# Substitutions in a nanobody designed against a plant methyltransferase

The target was an S-adenosyl-L-methionine-dependent methyltransferase from Liliopsida.

Target sequence: MVWSAENATQAYVRTLEAKNDSTSEPNVAEFISAMAAGNCSRLMIDVCENSAGPTTLALIAAAHQTGGRVICIVPTHDGLRASKATLGELASSVDLIVGDALTLFRSNVDVCSGMPDFVLVDCKMRWSENVFAAARQTMEDNGGKGVAVGYNAMRCHEIDRTELLPIGGGLRVTRVAEKTTRGRSKWVIKVDEYTGEEHVYRITAPRILGLGSDPI

Starting nanobody, numbered sequentially along the chain: QVQLVESGGGLVQTGGSLRLSCAASGRTFIIKTMGWFRQAPGKEREFVSSIILRYGTTFYANSVKGRFTISRDNAKNTVYLQMNSLKAEDTAVYYCAADKVRLRNARDPDVWDYWGQGTQVTVSS

Co-folded model of the target and the binder:
Amino acid sequence: MVWSAENATQAYVRTLEAKNDSTSEPNVAEFISAMAAGNCSRLMIDVCENSAGPTTLALIAAAHQTGGRVICIVPTHDGLRASKATLGELASSVDLIVGDALTLFRSNVDVCSGMPDFVLVDCKMRWSENVFAAARQTMEDNGGKGVAVGYNAMRCHEIDRTELLPIGGGLRVTRVAEKTTRGRSKWVIKVDEYTGEEHVYRITAPRILGLGSDPI
Amino acid sequence: QVQLVESGGGLVQTGGSLRLSCAASGRTFIIKTMGWFRQAPGKEREFVSSIILRYGTTFYANSVKGRFTISRDNAKNTVYLQMNSLKAEDTAVYYCAADKVRLRNARDPDVWDYWGQGTQVTVSS
């Protein structure tokens, strides 16, 4: 899948407009939206601690650019009602699920057994490491491509070596590699010191192997 | 501004079949999910089945899997519940429900915003 700077830029701008606020730092949700849209994500999942929020709006904006689908997992029916209220008319743009994220990733329920290629996990949630691992496993079992992102990650990386991006409450970004590893990549944020604009870069190591596969 | 009207209820013997229909009218373009709940006397309303209209994705309570089938006709804004191999415990008032959100496996009645008046299904031995 080839990176799309146009999708990333348009999703970023759309997320800014959808938030319509001055109270939250503008770079976490917009950054997530750009990553999802730039990666041309087709099935995106937001695993929420309690209810949908700015990260869900970010994925909705990304889906507008990619033609993909957004699924939001919340743990309780109270969270689902709150999500409907927060999203307003945009609630019609997502699928909402009430359930335990671990169970949903491991069951035969088609929402998590499809081919998710972008998964967000709120690292504030209890058991967030188990949920993050389950999301990664699901993507690996489905042919092994996609991106897993943990947000609010400052709290869950004290013992792990996962690369932590210092944006908002911390972003943990992990690319799920295909079973046969070809061209690994990392995500790097550079901040323009003059304007404060954040730019997302994908760094890959060049690698040439025999007859190539035909990845999606 | 959405109205749901159920039909197809009635009396049937154990092992028999019924097909329920639920027609939506009014501002139907806002409806993304439709489904069925049922309530037996003295019991709480319980989830039976649902379908996401755009994708055709279906969900079932364990008690009805393999016996009941939900389907849709988007051109008519109607969903159907084909009930086969009916049992006495299937006796209940069956309610159509709908929502403007694509709800995946939402089993709590309080989540659903639109409701029909109900249709009685009675299964006699």
């Amino acid at each position: 899948m080839v990176w799309s700077a146009e999708n990333a830029t348009q999703a970023y701008v759309r997320t800014l407009e959808a938030k319509n606020d001055s109270t939250s730092e503008p770079n976490v949700a917009e950054f997530i939206s750009a990553m999802a849209a730039g990666n041309c994500s087709r099935l995106m999942i937001d695993v929420c601690e309690n209810s949908a929020g700015p990260t869900t709006l970010a994925l909705i904006a990304a889906a507008h650019q990619t033609g993909g689908r957004v699924i939001c997992i919340v743990p309780t029916h109270d969270g689902l009602r709150a999500s409907k209220a927060t999203l307003g008319e945009l609630a019609s743009s997502v699928d909402l699920i009430v359930g335990d994220a671990l169970t949903l990733f491991r069951s035969n329920v088609d929402v998590c057994s499809g081919m998710p290629d972008f998964v967000l996990v709120d690292c504030k949630m209890r058991w967030s490491e188990n949920v993050f691992a389950a999301a990664r496993q699901t993507m690996e079992d489905n042919g092994g491509k996609g991106v897993a992102v943990g947000y609010n990650a400052m709290r869950c990386h004290e013992i792990d070596r996962t690369e932590l991006l210092p944006i908002g409450g911390g972003l943990r970004v992990t690319r799920v590699a295909e079973k046969t590893t070809r061209g690994r990549s990392k995500w790097v944020i550079k901040v323009d010191e003059y304007t404060g604009e954040e730019h997302v870069y994908r760094i890959t190591a060049p690698r040439i192997l025999g007859l190539g596969s035909d990845p999606i | 501004q959405v109205q749901l009207v159920e039909s197809g209820g009635g009396l049937v013997q154990t092992g028999g079949s019924l097909r329920l229909s639920c027609a939506a009218s009014g501002r139907t373009f806002i409806i993304k999910t439709m489904g069925w709940f049922r309530q037996a006397p003295g019991k709480e309303r319980e989830f039976v089945s649902s379908i996401i209209l755009r994708y055709g994705t279906t969900f079932y309570a364990n008690s009805v899997k393999g016996r009941f089938t939900i389907s849709r006709d988007n051109a008519k804004n109607t969903v159907y519940l084909q009930m086969n191999s009916l049992k006495a415990e299937d006796t209940a008032v069956y309610y159509c429900a709908a929502d403007k959100v694509r709800l995946r496996n939402a089993r709590d009645p309080d989540v659903w915003d639109y409701w029909g008046q109900g249709t009685q299904v009675t299964v006699s031995s």

All structures and effects on binding were computed, and none was measured.

## 1. Positions 101 and 102

There was reason to expect that proline in place of Val101 and glycine in place of Arg102, both in the binder's CDR3, made binding much weaker. No reliable pose emerged. In the baseline, Val101 lay against target Lys84, Ala91 and Leu96, while Arg102 formed a salt bridge with Asp95 and hydrogen bonds to the backbone of Ser92 and Ser93. The starting design may have depended on these contacts, and it was retained.

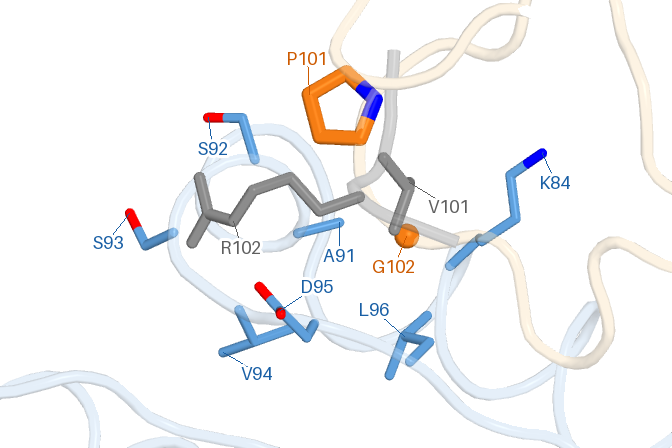
Pro101 and Gly102 overlaid on the earlier pose near target Lys84, Asp95 and Leu96, with old side chains gray, new ones orange and target residues blue. Throughout, dashed lines are the polar contacts of just the one model drawn; the discussion ignores those that don't recur across predictions.

## 2. Positions 102 and 104

A model with aspartate in place of Arg102 and methionine in place of Arg104 suggested greatly impaired binding, and its docking was uncertain. Both CDR3 arginines had paired with Asp95 on a target strand. The substitutions removed that attraction and introduced a like charge, a plausible reason for the decline. The baseline stood.

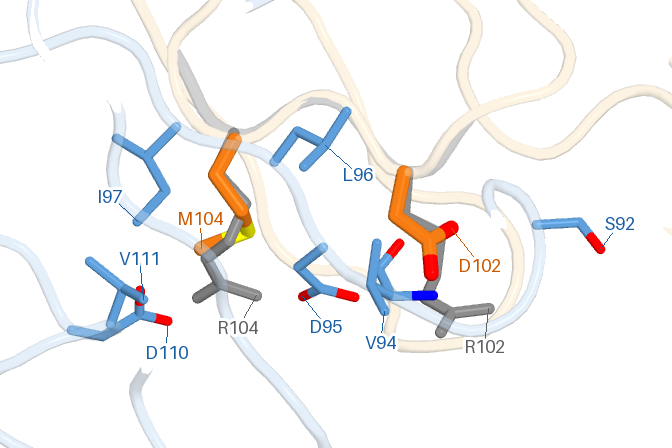
Asp102 and Met104 overlaid on the earlier pose near target Asp95, Leu96 and Ile97.

## 3. Positions 104 and 113

With isoleucine in place of Arg104 and alanine in place of Asp113, the predicted grip was essentially unchanged. Ile104 gave up the salt bridge to target Asp95 but avoided the positive charge of Arg69, and extended its backbone hydrogen bonding from Leu96 to Val98. Ala113, also in CDR3, lost the aspartate's salt bridge to target Lys84. Gains and losses may have cancelled, and neither substitution was kept.

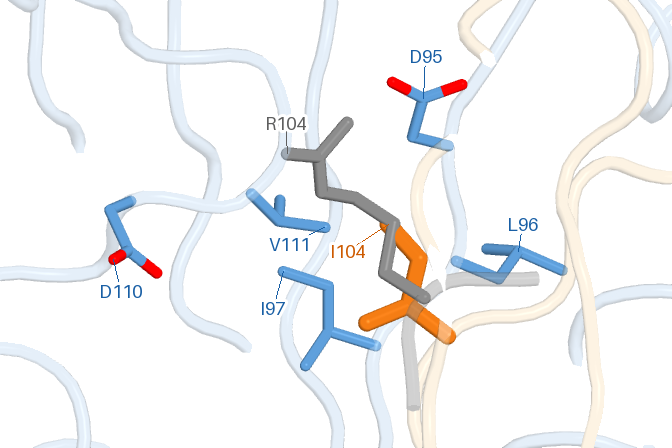
Ile104 beside target Asp95, Leu96, Ile97 and Val111.

## 4. Positions 55 and 57

Histidine in place of Tyr55 and lysine in place of Thr57, both in CDR2, gave a strongly negative computed outcome for binding. The candidate could not be placed reliably and was dropped. Tyr55 had rested against target Arg69, whereas Thr57 had no stable contact. Losing the tyrosine or adding positive charge near that arginine could have been responsible.

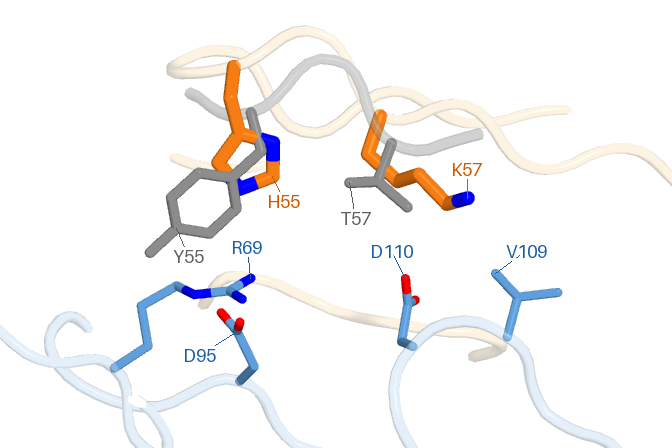
His55 and Lys57 with target Arg69, Asp95 and Asp110.

## 5. Positions 100 and 108

With glutamate in place of Lys100 and phenylalanine in place of Asp108, predicted binding strength fell. CDR3 position 100 only grazed target Ser92 with either side chain. Phe108 kept the contact with target His77 and reached Val98, and binder Asp110 gained a salt bridge to Arg81. However, binder Arg102 and Arg104 lost contact with target Val94 and Val111, respectively. These mixed changes did not clearly explain the result, and the baseline remained.

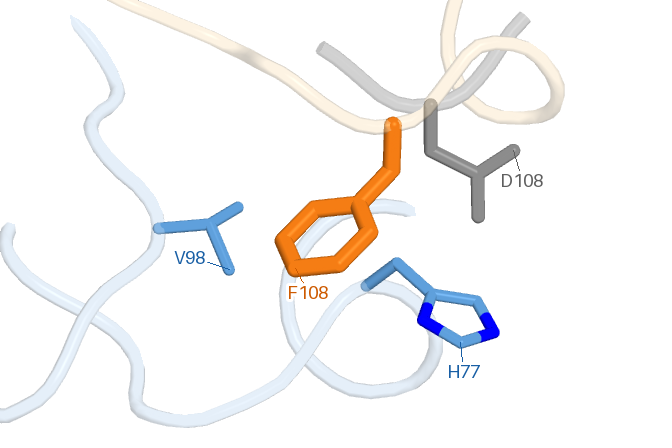
Phe108 with target His77 and Val98.

## 6. Positions 101 and 108

The candidate with glutamine in place of Val101 and tyrosine in place of Asp108 was predicted to bind far more loosely, and yielded no dependable complex. A polar amide probably suited the largely nonpolar site around target Ala91 and Leu96 poorly, although the bulky tyrosine near His77 may also have contributed. Both were discarded.

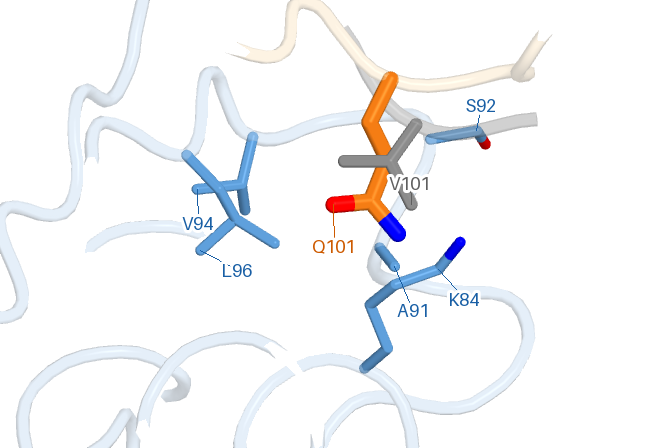
Gln101 with target Lys84, Ala91, Val94 and Leu96.

## 7. Positions 57 and 108

Serine in place of Thr57 and glutamate in place of Asp108 were expected to strengthen binding. Position 57 still had no lasting contact. Glu108 stayed against target His77 and added a salt bridge to Arg81, presumably through its longer reach. That bridge was the likeliest benefit, though it was not tested alone. The binder's arginines lost the same contacts as in candidate 5, so those losses were evidently tolerable. This candidate became the baseline.

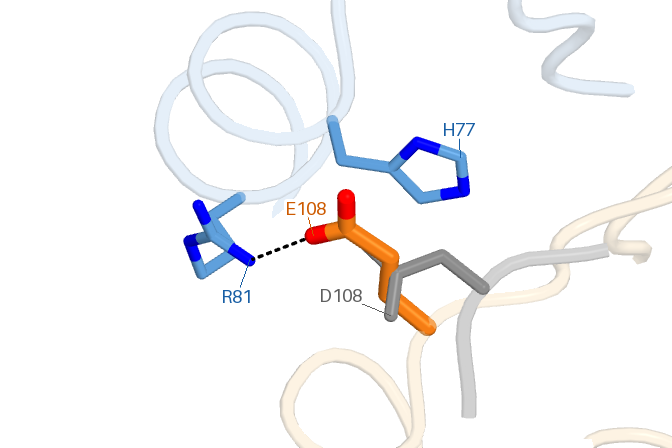
Glu108 with target His77 and Arg81.

## 8. Positions 102 and 108

In the model, asparagine in place of Arg102 and glycine in place of Glu108 appeared to hurt binding. Asn102 exchanged the salt bridge with target Asp95 for a hydrogen bond and no longer bonded to Ser92 or Ser93. Gly108 lost both His77 and Arg81, and binder Val111 also withdrew from Arg81. A weaker hold on that target helix may have mattered, and the baseline was kept.

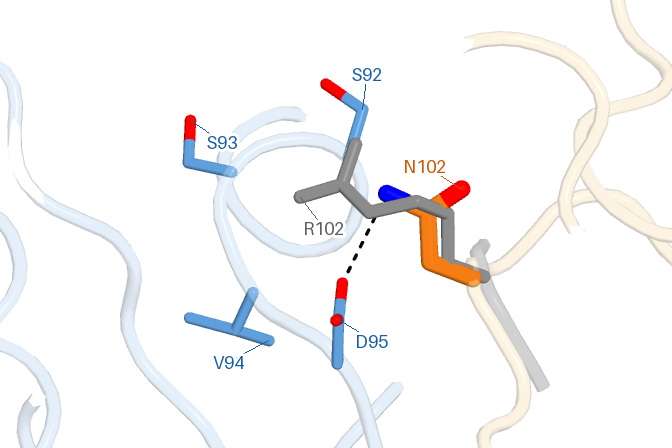
Asn102 with target Ser92, Ser93, Val94 and Asp95.

## 9. Positions 104 and 107

With isoleucine in place of Arg104 and glutamate in place of Arg107, the modelled grip was tighter than before. Ile104 surrendered salt bridges to target Asp95 and Asp110 but escaped Arg69, nestled against Ile97 and Val111, and bonded through its backbone to both Leu96 and Val98. Glu107 preserved a backbone hydrogen bond to target His77, while binder Asn105 gained bonds to His77 and Val98.

Closer pairing with the target strand, and less positive charge facing a partly basic surface, could both have helped. Unlike candidate 3, this one also retained binder Asp113. It became the baseline.

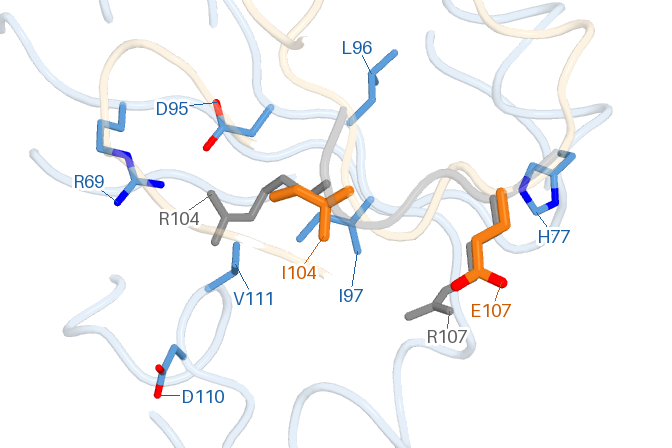
Ile104 and Glu107 with target Arg69, His77, Leu96, Ile97 and Val111.

## 10. Positions 105 and 113

Against that baseline, tyrosine in place of Asn105 and glutamate in place of Asp113 gave a sharply unfavorable computed result. Tyr105 kept its backbone bond to target His77 but lost the contacts with Val98. Glu113 only brushed target Lys84, without a salt bridge, and binder Glu108 lost its bonds to His77 and Arg81. The larger side chains may have displaced the loop, and neither was adopted.

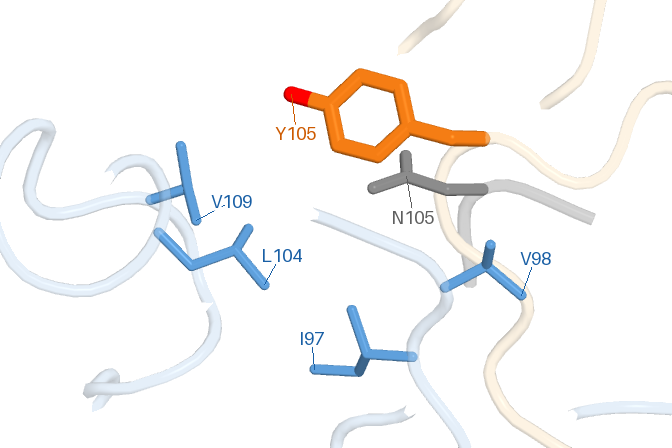
Tyr105 with target Ile97, Val98, Leu104 and Val109.

## 11. Positions 104 and 110

For phenylalanine in place of Ile104 and glutamate in place of binder Asp110, the predicted strength of binding declined. Phe104 touched more of the target strand but lost the backbone bond to Val98, and Glu110 failed to maintain the salt bridge to target Arg81. New contacts between binder Tyr55 and target Asp95 apparently did not compensate. The baseline was unchanged.

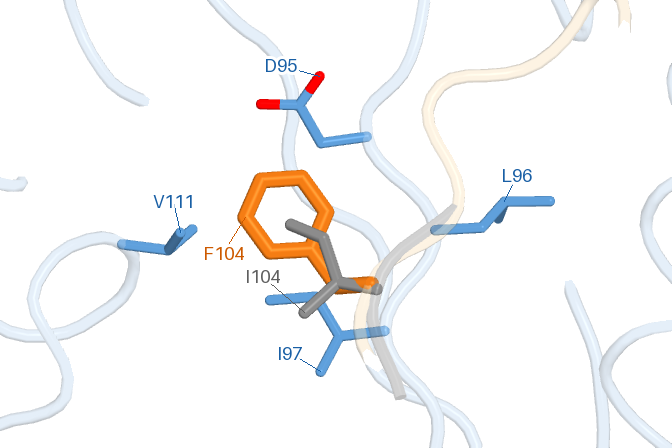
Phe104 with target Asp95, Leu96, Ile97 and Val111.

## 12. Positions 100 and 106

With tyrosine in place of Lys100 and serine in place of Ala106, the nanobody was predicted to bind much more loosely. Both residues gained contacts: Tyr100 settled against target Lys84, Ala91 and Ser92, and Ser106 hydrogen-bonded to His77. Yet binder Asn105 lost target Val98, and Glu108 lost its backbone bond to His77. The local gains seemed to come at the expense of the loop's overall fit, and the candidate was set aside.

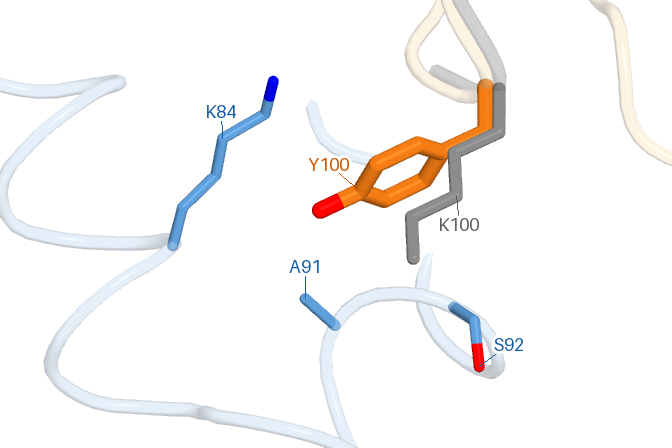
Tyr100 near target Lys84, Ala91 and Ser92, with the old binder overlaid on the new pose.

## 13. Positions 57 and 107

There was reason to expect that threonine in place of Ser57 and aspartate in place of Glu107 weakened binding. Position 57 remained without a stable contact, while Asp107 kept the backbone bond to target His77 and added a side-chain bond. The contacts did not account for the decline. Ser57 and Glu107 stayed.

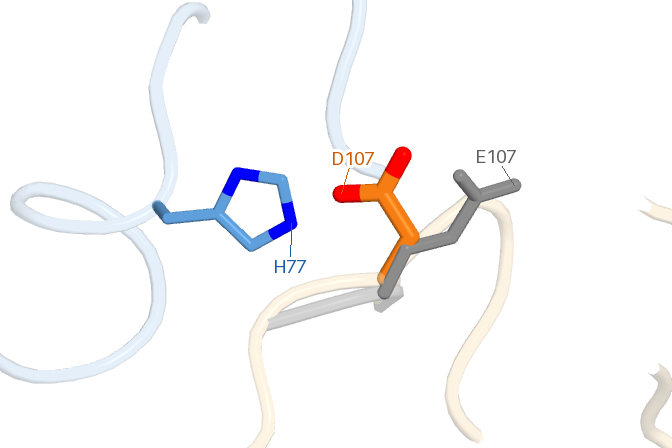
Asp107 with target His77.

## 14. Positions 32 and 103

Modelling of serine in place of Lys32 and isoleucine in place of Leu103 indicated substantial harm to binding. The CDR1 substitution removed a marginal contact with target Ser92, and Ile103 met target Leu80 as leucine had. Isoleucine's branch close to the backbone might have strained CDR3, but the contacts left so large an effect unexplained. Neither was carried forward.

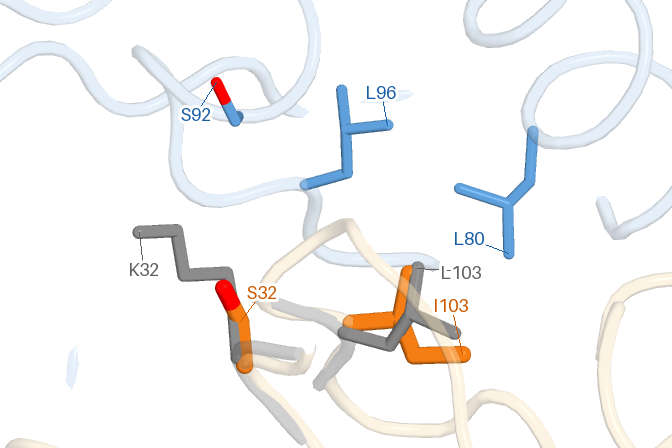
Ile103 and Ser32 with target Leu80, Ser92 and Leu96.

## 15. Positions 102 and 105

With glycine in place of both Arg102 and Asn105, the predicted grip was about the same as before. The side-chain contacts with target Ser92, Ser93, Asp95 and Val98 disappeared, but the backbone bonds to Leu96 and His77 survived, and binder Lys32 closed against Ser92. These positions therefore seemed to contribute mainly through their backbone in this setting. The baseline was retained.

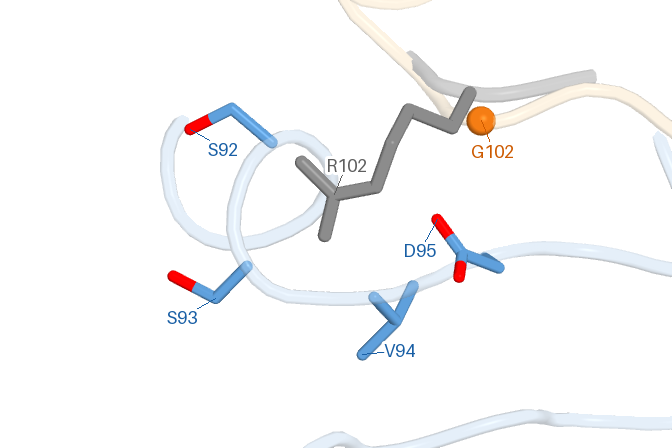
Gly102 with target Ser92, Ser93, Val94 and Asp95.

## 16. Positions 101 and 102

Proline in place of Val101 and glycine in place of Arg102, applied to the current baseline, gave a positive computed outcome for binding. Pro101 kept the valine's contacts and added target Val94. Gly102 lost the arginine's side-chain bonds but paired its backbone with Val94 as well as Leu96. Binder Lys32 and Lys100 pressed against target Ser92, with Lys100 also reaching Ala91, while binder Asp110 lost some contact with Arg81.

The same pair had fared very poorly in candidate 1. The intervening substitutions may have anchored the loop well enough for it to exchange the arginine for closer backbone pairing. Both were kept.

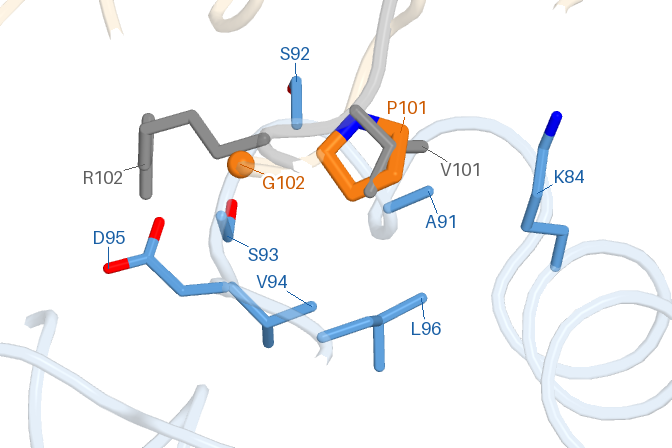
Pro101 and Gly102 with target Lys84, Ala91, Val94, Asp95 and Leu96.

## Final design and the target's preferences

Candidate 16 was the best overall, with a confidently modelled interface and far better predicted binding than the start. It carried Ser57, Pro101, Gly102, Ile104, Glu107 and Glu108.

Final sequence: QVQLVESGGGLVQTGGSLRLSCAASGRTFIIKTMGWFRQAPGKEREFVSSIILRYGSTFYANSVKGRFTISRDNAKNTVYLQMNSLKAEDTAVYYCAADKPGLINAEEPDVWDYWGQGTQVTVSS

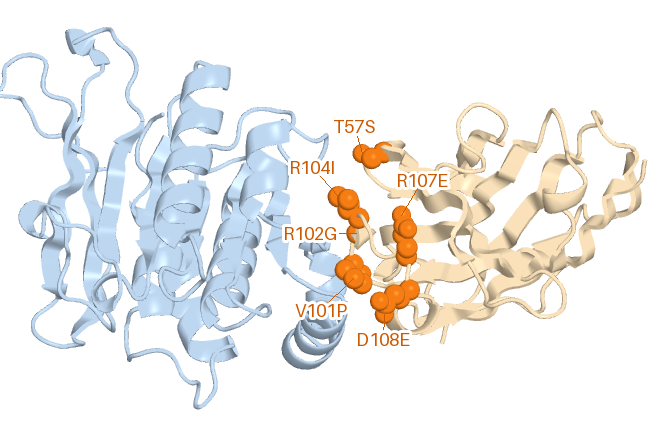
The final complex, with the target pale blue, the binder pale orange and side chains that differ from the start as orange spheres.

The predictions favored a CDR3 whose backbone paired with the target strand at Val94, Leu96 and Val98, through binder Gly102 and Ile104. Compact nonpolar side chains supported this pairing: proline or valine at 101 near target Ala91, leucine at 103 against Leu80, and isoleucine at 104 against Ile97. On the neighboring helix, they favored acidic partners, with binder Glu108 and Asp110 meeting target Arg81, and Asp99 and Asp113 meeting Lys84. Binder Asn105 and Glu107 held His77 through their backbones, and binder Val111 lay along the same helix.

Candidates with new aromatic residues at binder positions 100, 104, 105 or 108 were disfavored, as were those with glutamine at 101 or with aspartate lengthened to glutamate at 110 or 113, although each carried a second substitution. The predictions also argued against removing Arg102 before the rest of the loop was secured, and against adding local contacts at the cost of established backbone bonds and the salt bridges to the target helix.